Biochemist: What stands out at this site is a lysine on a target loop, followed directly by a proline and a cysteine: a positive charge beside a greasy patch. The target is the response regulatory domain of Blue-light-activated protein from Pseudomonas syringae pv. tomato.
Target sequence: RILIVEDRPDVAELAKMVLDDYGYVSEIVLNAREALKKFESGNMYDLLFTDLIMPGGMNGVMLAREVRRRYPKVKVLLTTGYAESSIERTDIGGSEFDVVSKPCMPHDLARKVRQVL
Starting binder, a 73-residue minibinder: NNLNGITLPELEEALRKFPIYVGAFLYLFFEYRREREEANGEPTEEDEREDERMFREQMGYIIRRFIRFLLGQ

The two are predicted to dock like this:
């Protein structure tokens, strides 16, 4: 069971299409606050799949840290664009979370999800 | 030929959904290219080949998914 956090509904639907094809059950929310509400309502997820950068208050790294702190069994996978991938070279926190680029090949997304779980 | 395996509402949903998938991919693809150009300048020939492969594979995946849906798979 995967919770998808992505502020653009069209991008979220594309990710869900790929994950559904590989047999995952997934649910979409459009921001970090809605994601936290899902967890606080007692919903159980195996993976948090979140965009690294989202407009508004809480970004994906902050969301991931909060979820890991409150729900340590939940795995995390972040998505990044090109600019964020370049920032990874500076290693300001090490590899705190697993990351996949967007866009990425569907089989690469599925493989990364399998590796994290 | 299993073209009769799809209802009108199912066809209408597919026609609504698959343009969304295409639009989302195109947005991400050109956003990625733009960000790379801003950071590094003009794309190299290797960049262009990799971009072409990504475009072909992703678009092909979406198209094959659409065709499978029309065939009831």
């Amino acid at each position: 069971r995967i919770l998808i956090v992505e502020d653009r509904p069209d991008v979220a639907e594309l990710a869900k299409m790929v994950l559904d094809d590989y047999g995952y059950v997934s649910e979409i929310v459009l921001n970090a606050r809605e994601a936290l509400k899902k967890f606080e309502s007692g919903n159980m997820y195996d993976l948090l799949f979140t965009d690294l950068i989202m407009p508004g208050g809480m970004n994906g790294v902050m969301l991931a840290r909060e979820v890991r702190r409150r729900y340590p069994k939940v795995k995390v996978l972040l998505t990044t664009g090109y600019a964020e991938s370049s920032i990874e070279r500076t290693d300001i926190g090490g590899s705190e979370f697993d990351v996949v680029s967007k866009p990425c090949m569907p089989h690469d997304l599925a493989r990364k999800v399998r590796q994290v779980l | 030929n299993n073209l009769n395996g799809i209802t009108l509402p199912e066809l209408e949903e597919a026609l609504r959904k698959f343009p969304i998938y295409v639009g989302a991919f195109l947005y991400l693809f050109f956003e990625y290219r733009r960000e790379r150009e801003e950071a590094n300048g003009e794309p190299t020939e290797e960049d262009e080949r990799e971009d072409e492969r990504m475009f072909r594979e992703q678009m092909g995946y979406i198209i094959r998914r659409f065709i499978r849906f029309l065939l009831g798979q």
What does the binder do there at the outset?

Structural biologist: That lysine is the target's K102. Binder L28 lies against it and against the target's V11 and P103. Two binder helices cover the site. Helix 1 also places A24 over the target's D10, V11 and L14, and reaches target Y82 through E35, R36 and N40. Helix 2 sets M54 by the target's C104 and M105, and Y61 and R65 by its M17 and D21. Structures and binding outcomes here are all calculated; none has been measured in a laboratory.

Biochemist: The first round changes two helix 2 residues, Q58->M and Y61->F. Q58 hydrogen-bonds to the backbone of target C104 and touches P106. Y61 contacts target M17, D21 and P106, with a hydrogen bond to D21.

Structural biologist: Together these mutations are predicted to be advantageous, and the pair becomes the running best. M58 gives up the C104 hydrogen bond but stays on P106. F61 loses its bond to D21, yet now also meets target V18 and Y22. Binder R68 gains a salt bridge with D21. A plausible reason is that greasier side chains suit this largely nonpolar surface, though the two changes aren't separated.

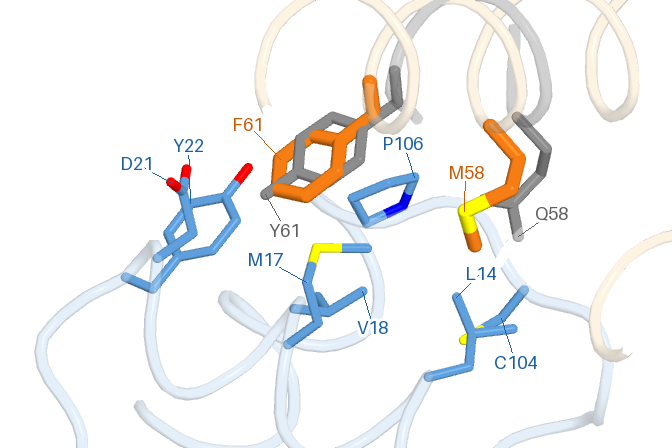
Close-up of Y61F and Q58M, with the old side chains gray, the new ones orange and target residues including M17, V18, Y22 and P106 blue. Here and below, any dashes link polar atoms that lie close in one sampled model; the text follows the consensus of the predictions, so the two can differ.

Biochemist: Next, E35->D on helix 1 and M54->I on helix 2. E35 hydrogen-bonds to the backbone of target A83 and lies against Y82 and A83; M54 sits on target P103, C104 and M105.

Structural biologist: The pair is tolerated, with no real change predicted, so the running best stays. D35 keeps Y82 but loses both contacts with A83, perhaps because its side chain is shorter. I54 retains all three of its target neighbors.

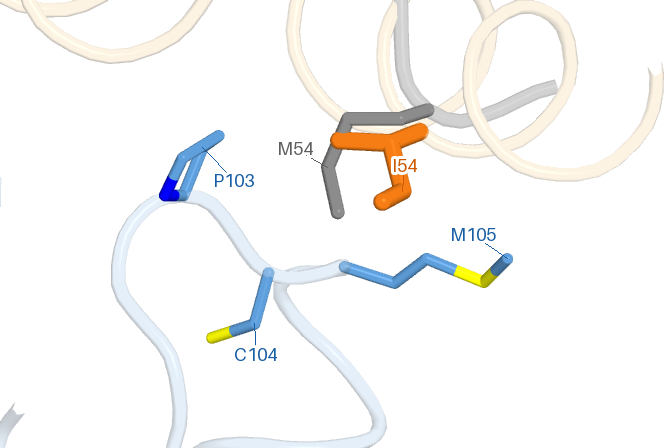
Close-up of M54I beside target P103, C104 and M105.

Biochemist: Then L28->Y, at the helix 1 position facing K102, with R68->H on helix 2, where the arginine holds its salt bridge to target D21.

Structural biologist: This combination is disfavored by the calculation, and it isn't carried forward. Y28 gains a hydrogen bond to K102 and touches target R8, but leaves P103. H68 has no lasting target contact, so the D21 salt bridge disappears. Losing that charge pairing may contribute, but the round can't say which mutation matters more.

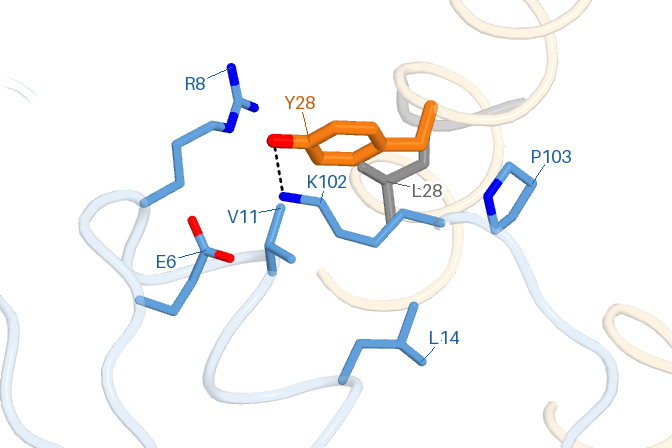
Close-up of L28Y near target R8, V11, K102 and P103.

Biochemist: The following round has A39->L, late in helix 1 and just grazing target Y82, and E50->D, in helix 2 at the margin near target M105.

Structural biologist: Binding is computed to be essentially unchanged, and the running best remains. L39 makes fuller contact with Y82 and A83, while binder E35 loses its own contact with A83. D50 no longer reaches M105. The larger leucine may simply replace one contact with another.

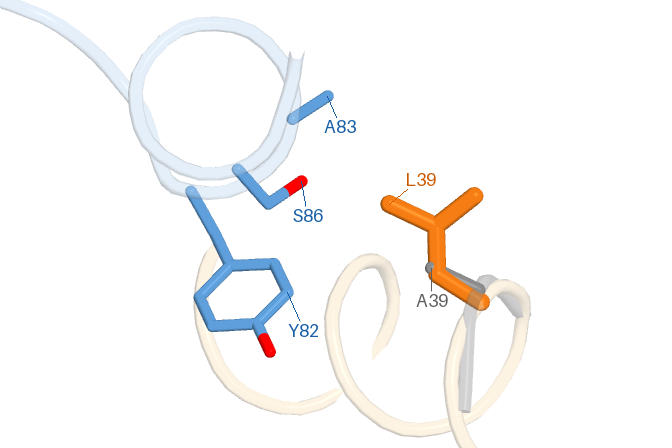
Close-up of A39L near target Y82, A83 and S86.

Biochemist: Now A14->G, on helix 1 away from the target, and L28->E, which puts a negative charge beside K102.

Structural biologist: The two are predicted to be tolerated, neither gaining nor losing appreciably, so they aren't adopted. E28 keeps V11, K102 and P103 and adds a salt bridge to K102, but it also comes near the target's like-charged E6. Those opposing charge effects could roughly cancel. G14, like A14, touches nothing on the target.

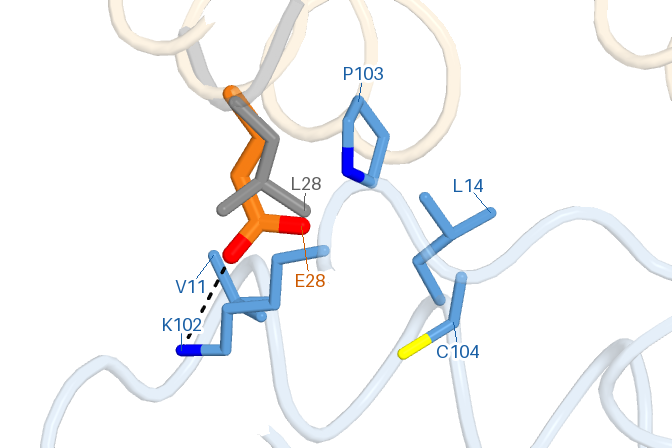
Close-up of L28E near target V11, K102 and P103.

Biochemist: A14->E and E48->R come next. A14 is on helix 1 and E48 on helix 2, and neither has a steady contact with the target.

Structural biologist: The calculation favors this pair, which joins the running best. The contacts don't explain why: E14 and R48 don't touch the target either, and a few contacts elsewhere vanish, including the salt bridge between binder R65 and target D21. The gain can't be assigned to either mutation.

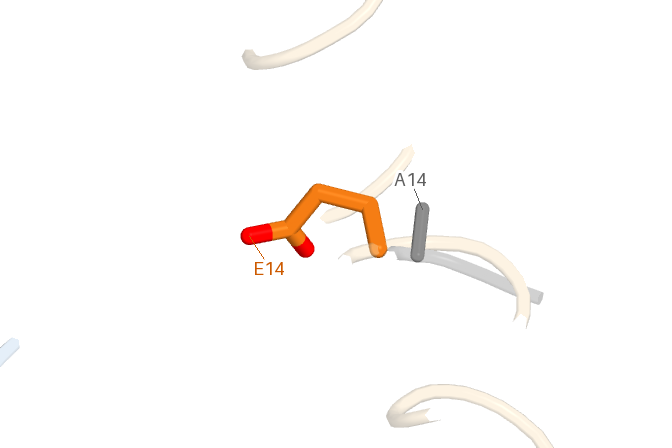
Close-up of A14E, with no target residue close enough to be drawn.

Biochemist: Consider Y21->Q on helix 1 with M58->G on helix 2. Y21 covers target E13, L14 and M17; M58 rests on P106.

Structural biologist: The pair is predicted to impair binding, and the running best is kept. Q21 holds on to M17 alone, and G58 only grazes P106. The likely reason is lost nonpolar surface, since glutamine is polar and glycine has no side chain to offer. How much each contributes is unknown.

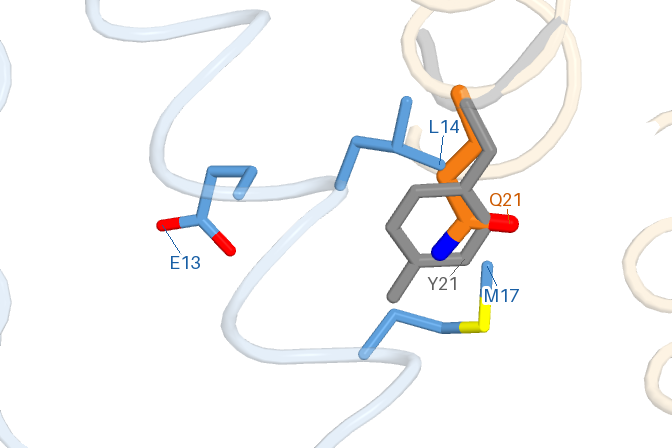
Close-up of Y21Q beside target E13, L14 and M17.

Biochemist: Next are two helix 1 mutations, A24->N and N40->S. A24 fits against target D10 and L14, while N40 hydrogen-bonds to Y82.

Structural biologist: Together they are computed to be strongly unfavorable, so neither is retained. N24 gains a hydrogen bond to the backbone of D10 but loses L14, and binder I20, Y21 and F25 each lose a target contact. S40 still bonds to Y82. One inference is that a bulkier, polar side chain fits poorly at position 24, though the round doesn't isolate it.

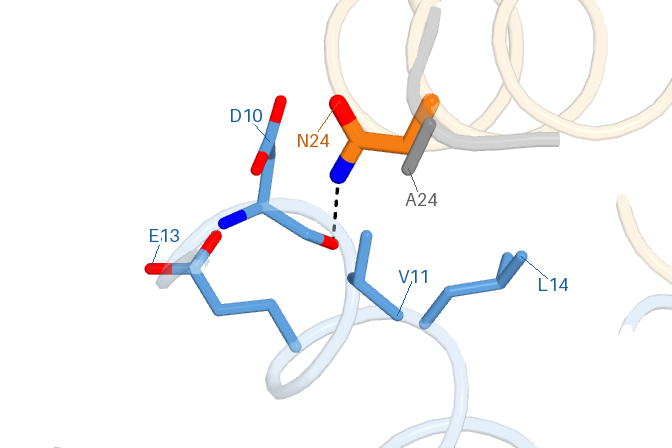
Close-up of A24N near target D10, V11, E13 and L14.

Biochemist: This round combines L28->F on helix 1 with I62->T on helix 2, where I62 lightly meets target L14 and M17.

Structural biologist: Predicted binding suffers heavily, and the running best stands. The model can't place F28 or T62 with confidence, so their contacts can't be read. Phenylalanine's bulk may be awkward where leucine sat, but threonine's loss of greasy surface could matter as well.

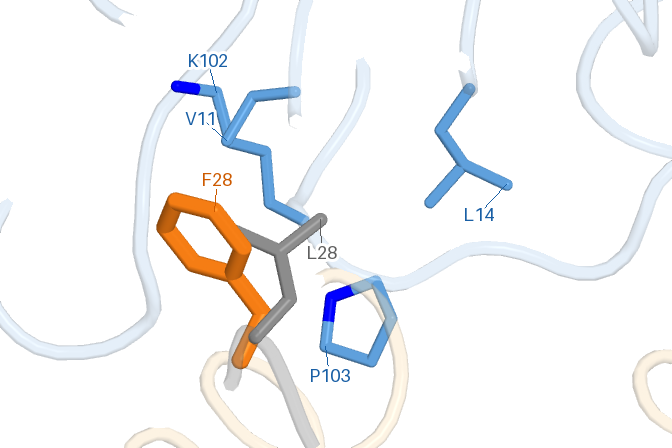
Close-up of L28F with target V11, L14, K102 and P103.

Biochemist: I20->F and L28->R are both on helix 1. I20 lies on target D10, and L28 is still the leucine over V11, K102 and P103.

Structural biologist: The calculation disfavors them by a wide margin, and they are dropped. F20 keeps its place on D10. R28 forms a salt bridge with target E6, but loses V11 and brings its positive charge close to K102. That repulsion is a reasonable suspect, with the caveat that I20F came along too.

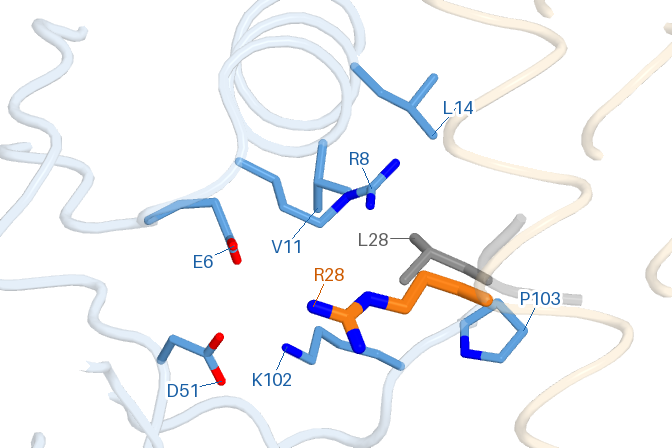
Close-up of L28R near target E6, V11, K102 and P103.

Biochemist: Then L28->P on helix 1, with R65->K on helix 2, where R65 contacts target M17.

Structural biologist: A large loss is predicted, leaving the running best untouched. Neither P28 nor K65 has a trustworthy position in the model. Proline tends to disrupt a helix, which probably disturbs more than one contact, but the lysine's share is unresolved.

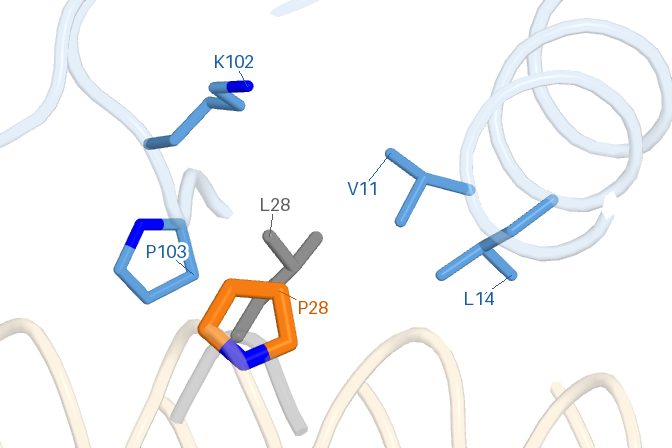
Close-up of L28P with target V11, L14, K102 and P103.

Biochemist: E35->Q and E57->D follow. On helix 1, E35 hydrogen-bonds to the backbone of target Y82, with the target's like-charged E84 nearby. On helix 2, E57 touches M105.

Structural biologist: These mutations are tolerated in the prediction, with no meaningful shift, so the running best holds. Q35 hydrogen-bonds to the backbone of both Y82 and A83, and D57 keeps M105. Removing the charge near E84 might help a little, but binder A39 loses its contact with Y82.

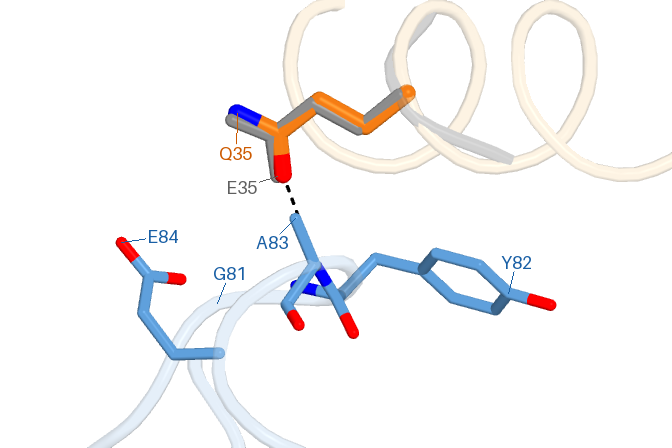
Close-up of E35Q near target G81, Y82, A83 and E84.

Biochemist: Next, Y27->D, at the helix 1 position resting on target R8, and M54->V, on helix 2 against P103, C104 and M105.

Structural biologist: Predicted binding barely moves, and the pair isn't carried forward. D27 leaves R8 and sits near the target's like-charged D10, but binder E31 picks up a salt bridge with R8, which may compensate. V54 preserves all three of M54's contacts.

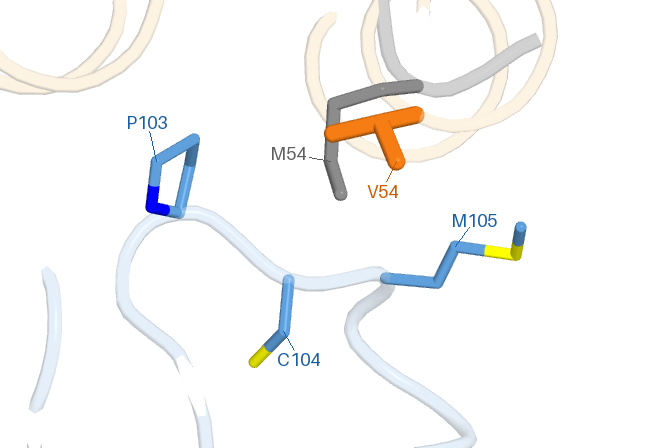
Close-up of M54V beside target P103, C104 and M105.

Biochemist: R65->Q and R68->E both fall on helix 2. R65 lies on target M17, and R68 has its salt bridge with D21.

Structural biologist: The double mutation is predicted to be damaging, so both arginines stay. Q65 actually gains contact and a hydrogen bond with D21. E68, however, replaces an attraction to D21 with a like charge, which is the likelier problem, though not one tested alone.

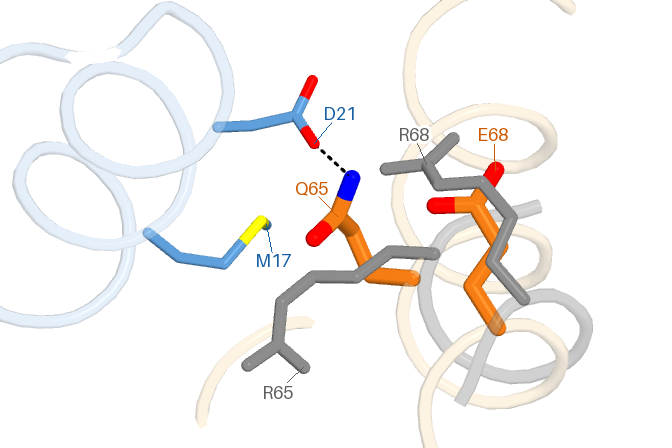
Close-up of R65Q and R68E near target M17 and D21.

Biochemist: Here L28->F is paired with N40->F, both on helix 1; N40 supplies the hydrogen bond to target Y82.

Structural biologist: This pair is computed to be highly unfavorable, and the running best is unchanged. F28 is now placed, and it keeps V11, K102 and P103, so contacts alone don't condemn it. F40 only skims Y82 and can't replace the hydrogen bond with its side chain, a plausible part of the loss.

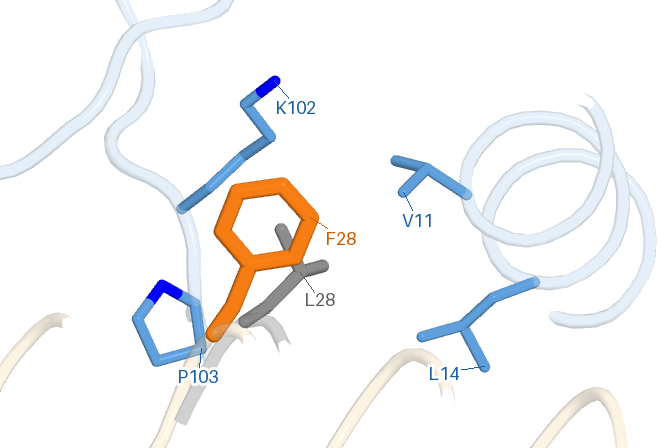
Close-up of L28F beside target V11, L14, K102 and P103.

Biochemist: And P19->L with F29->Y, again on helix 1? P19 has no steady target contact, and F29 only brushes P103.

Structural biologist: The mutations are predicted to improve binding, and they enter the running best. The interface offers no clear reason: L19 still makes no target contact, Y29 brushes P103 just as before, and binder A39 loses Y82. Replacing a proline within a helix may steady the binder itself, but that is only an inference.

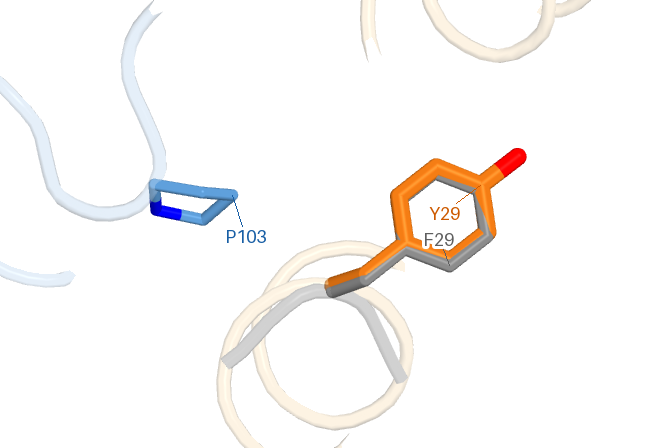
Close-up of F29Y near target P103.

Biochemist: Where does that leave the design?

Structural biologist: This last running best is the overall best, and is predicted to bind far better than the start. It carries Q58M, Y61F, A14E, E48R, P19L and F29Y.
Final binder: NNLNGITLPELEEELRKFLIYVGAFLYLYFEYRREREEANGEPTEEDRREDERMFREMMGFIIRRFIRFLLGQ

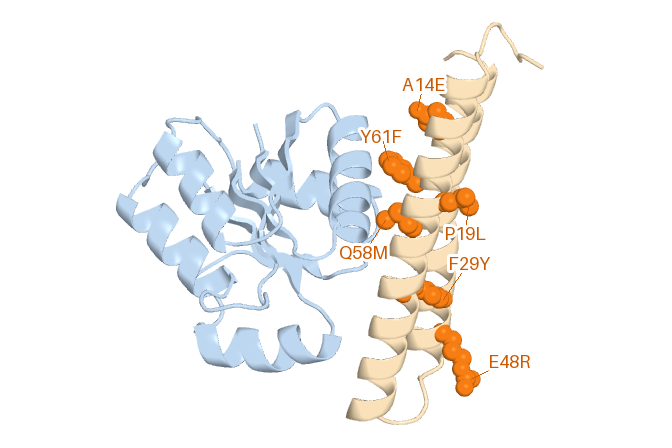
The whole final complex, with the target pale blue, the binder pale orange and the side chains that differ from the start shown as orange spheres.

Biochemist: So what does this target want from a binder?

Structural biologist: The predictions favor a greasy helix 2 face: F61 over target M17, V18 and Y22, with M58 on P106. Position 54 needs a nonpolar side chain on P103, C104 and M105, and methionine, isoleucine and valine all seem to serve.

On helix 1, they favor leucine at 28, against V11, K102 and P103. Glutamate is tolerated there, while tyrosine, phenylalanine, arginine and proline all appear in losing pairs. Small A24 and broad Y21 look worth keeping, as does N40 for its hydrogen bond to Y82, though each was changed only alongside another residue. Position 35 accepts glutamate, aspartate or glutamine.

Near D21, a positive charge at 68 is favored; avoid a negative one. Be wary, too, of positive charge beside K102. Finally, residues off the interface deserve attention, since two of the predicted gains include changes there that the contacts can't explain.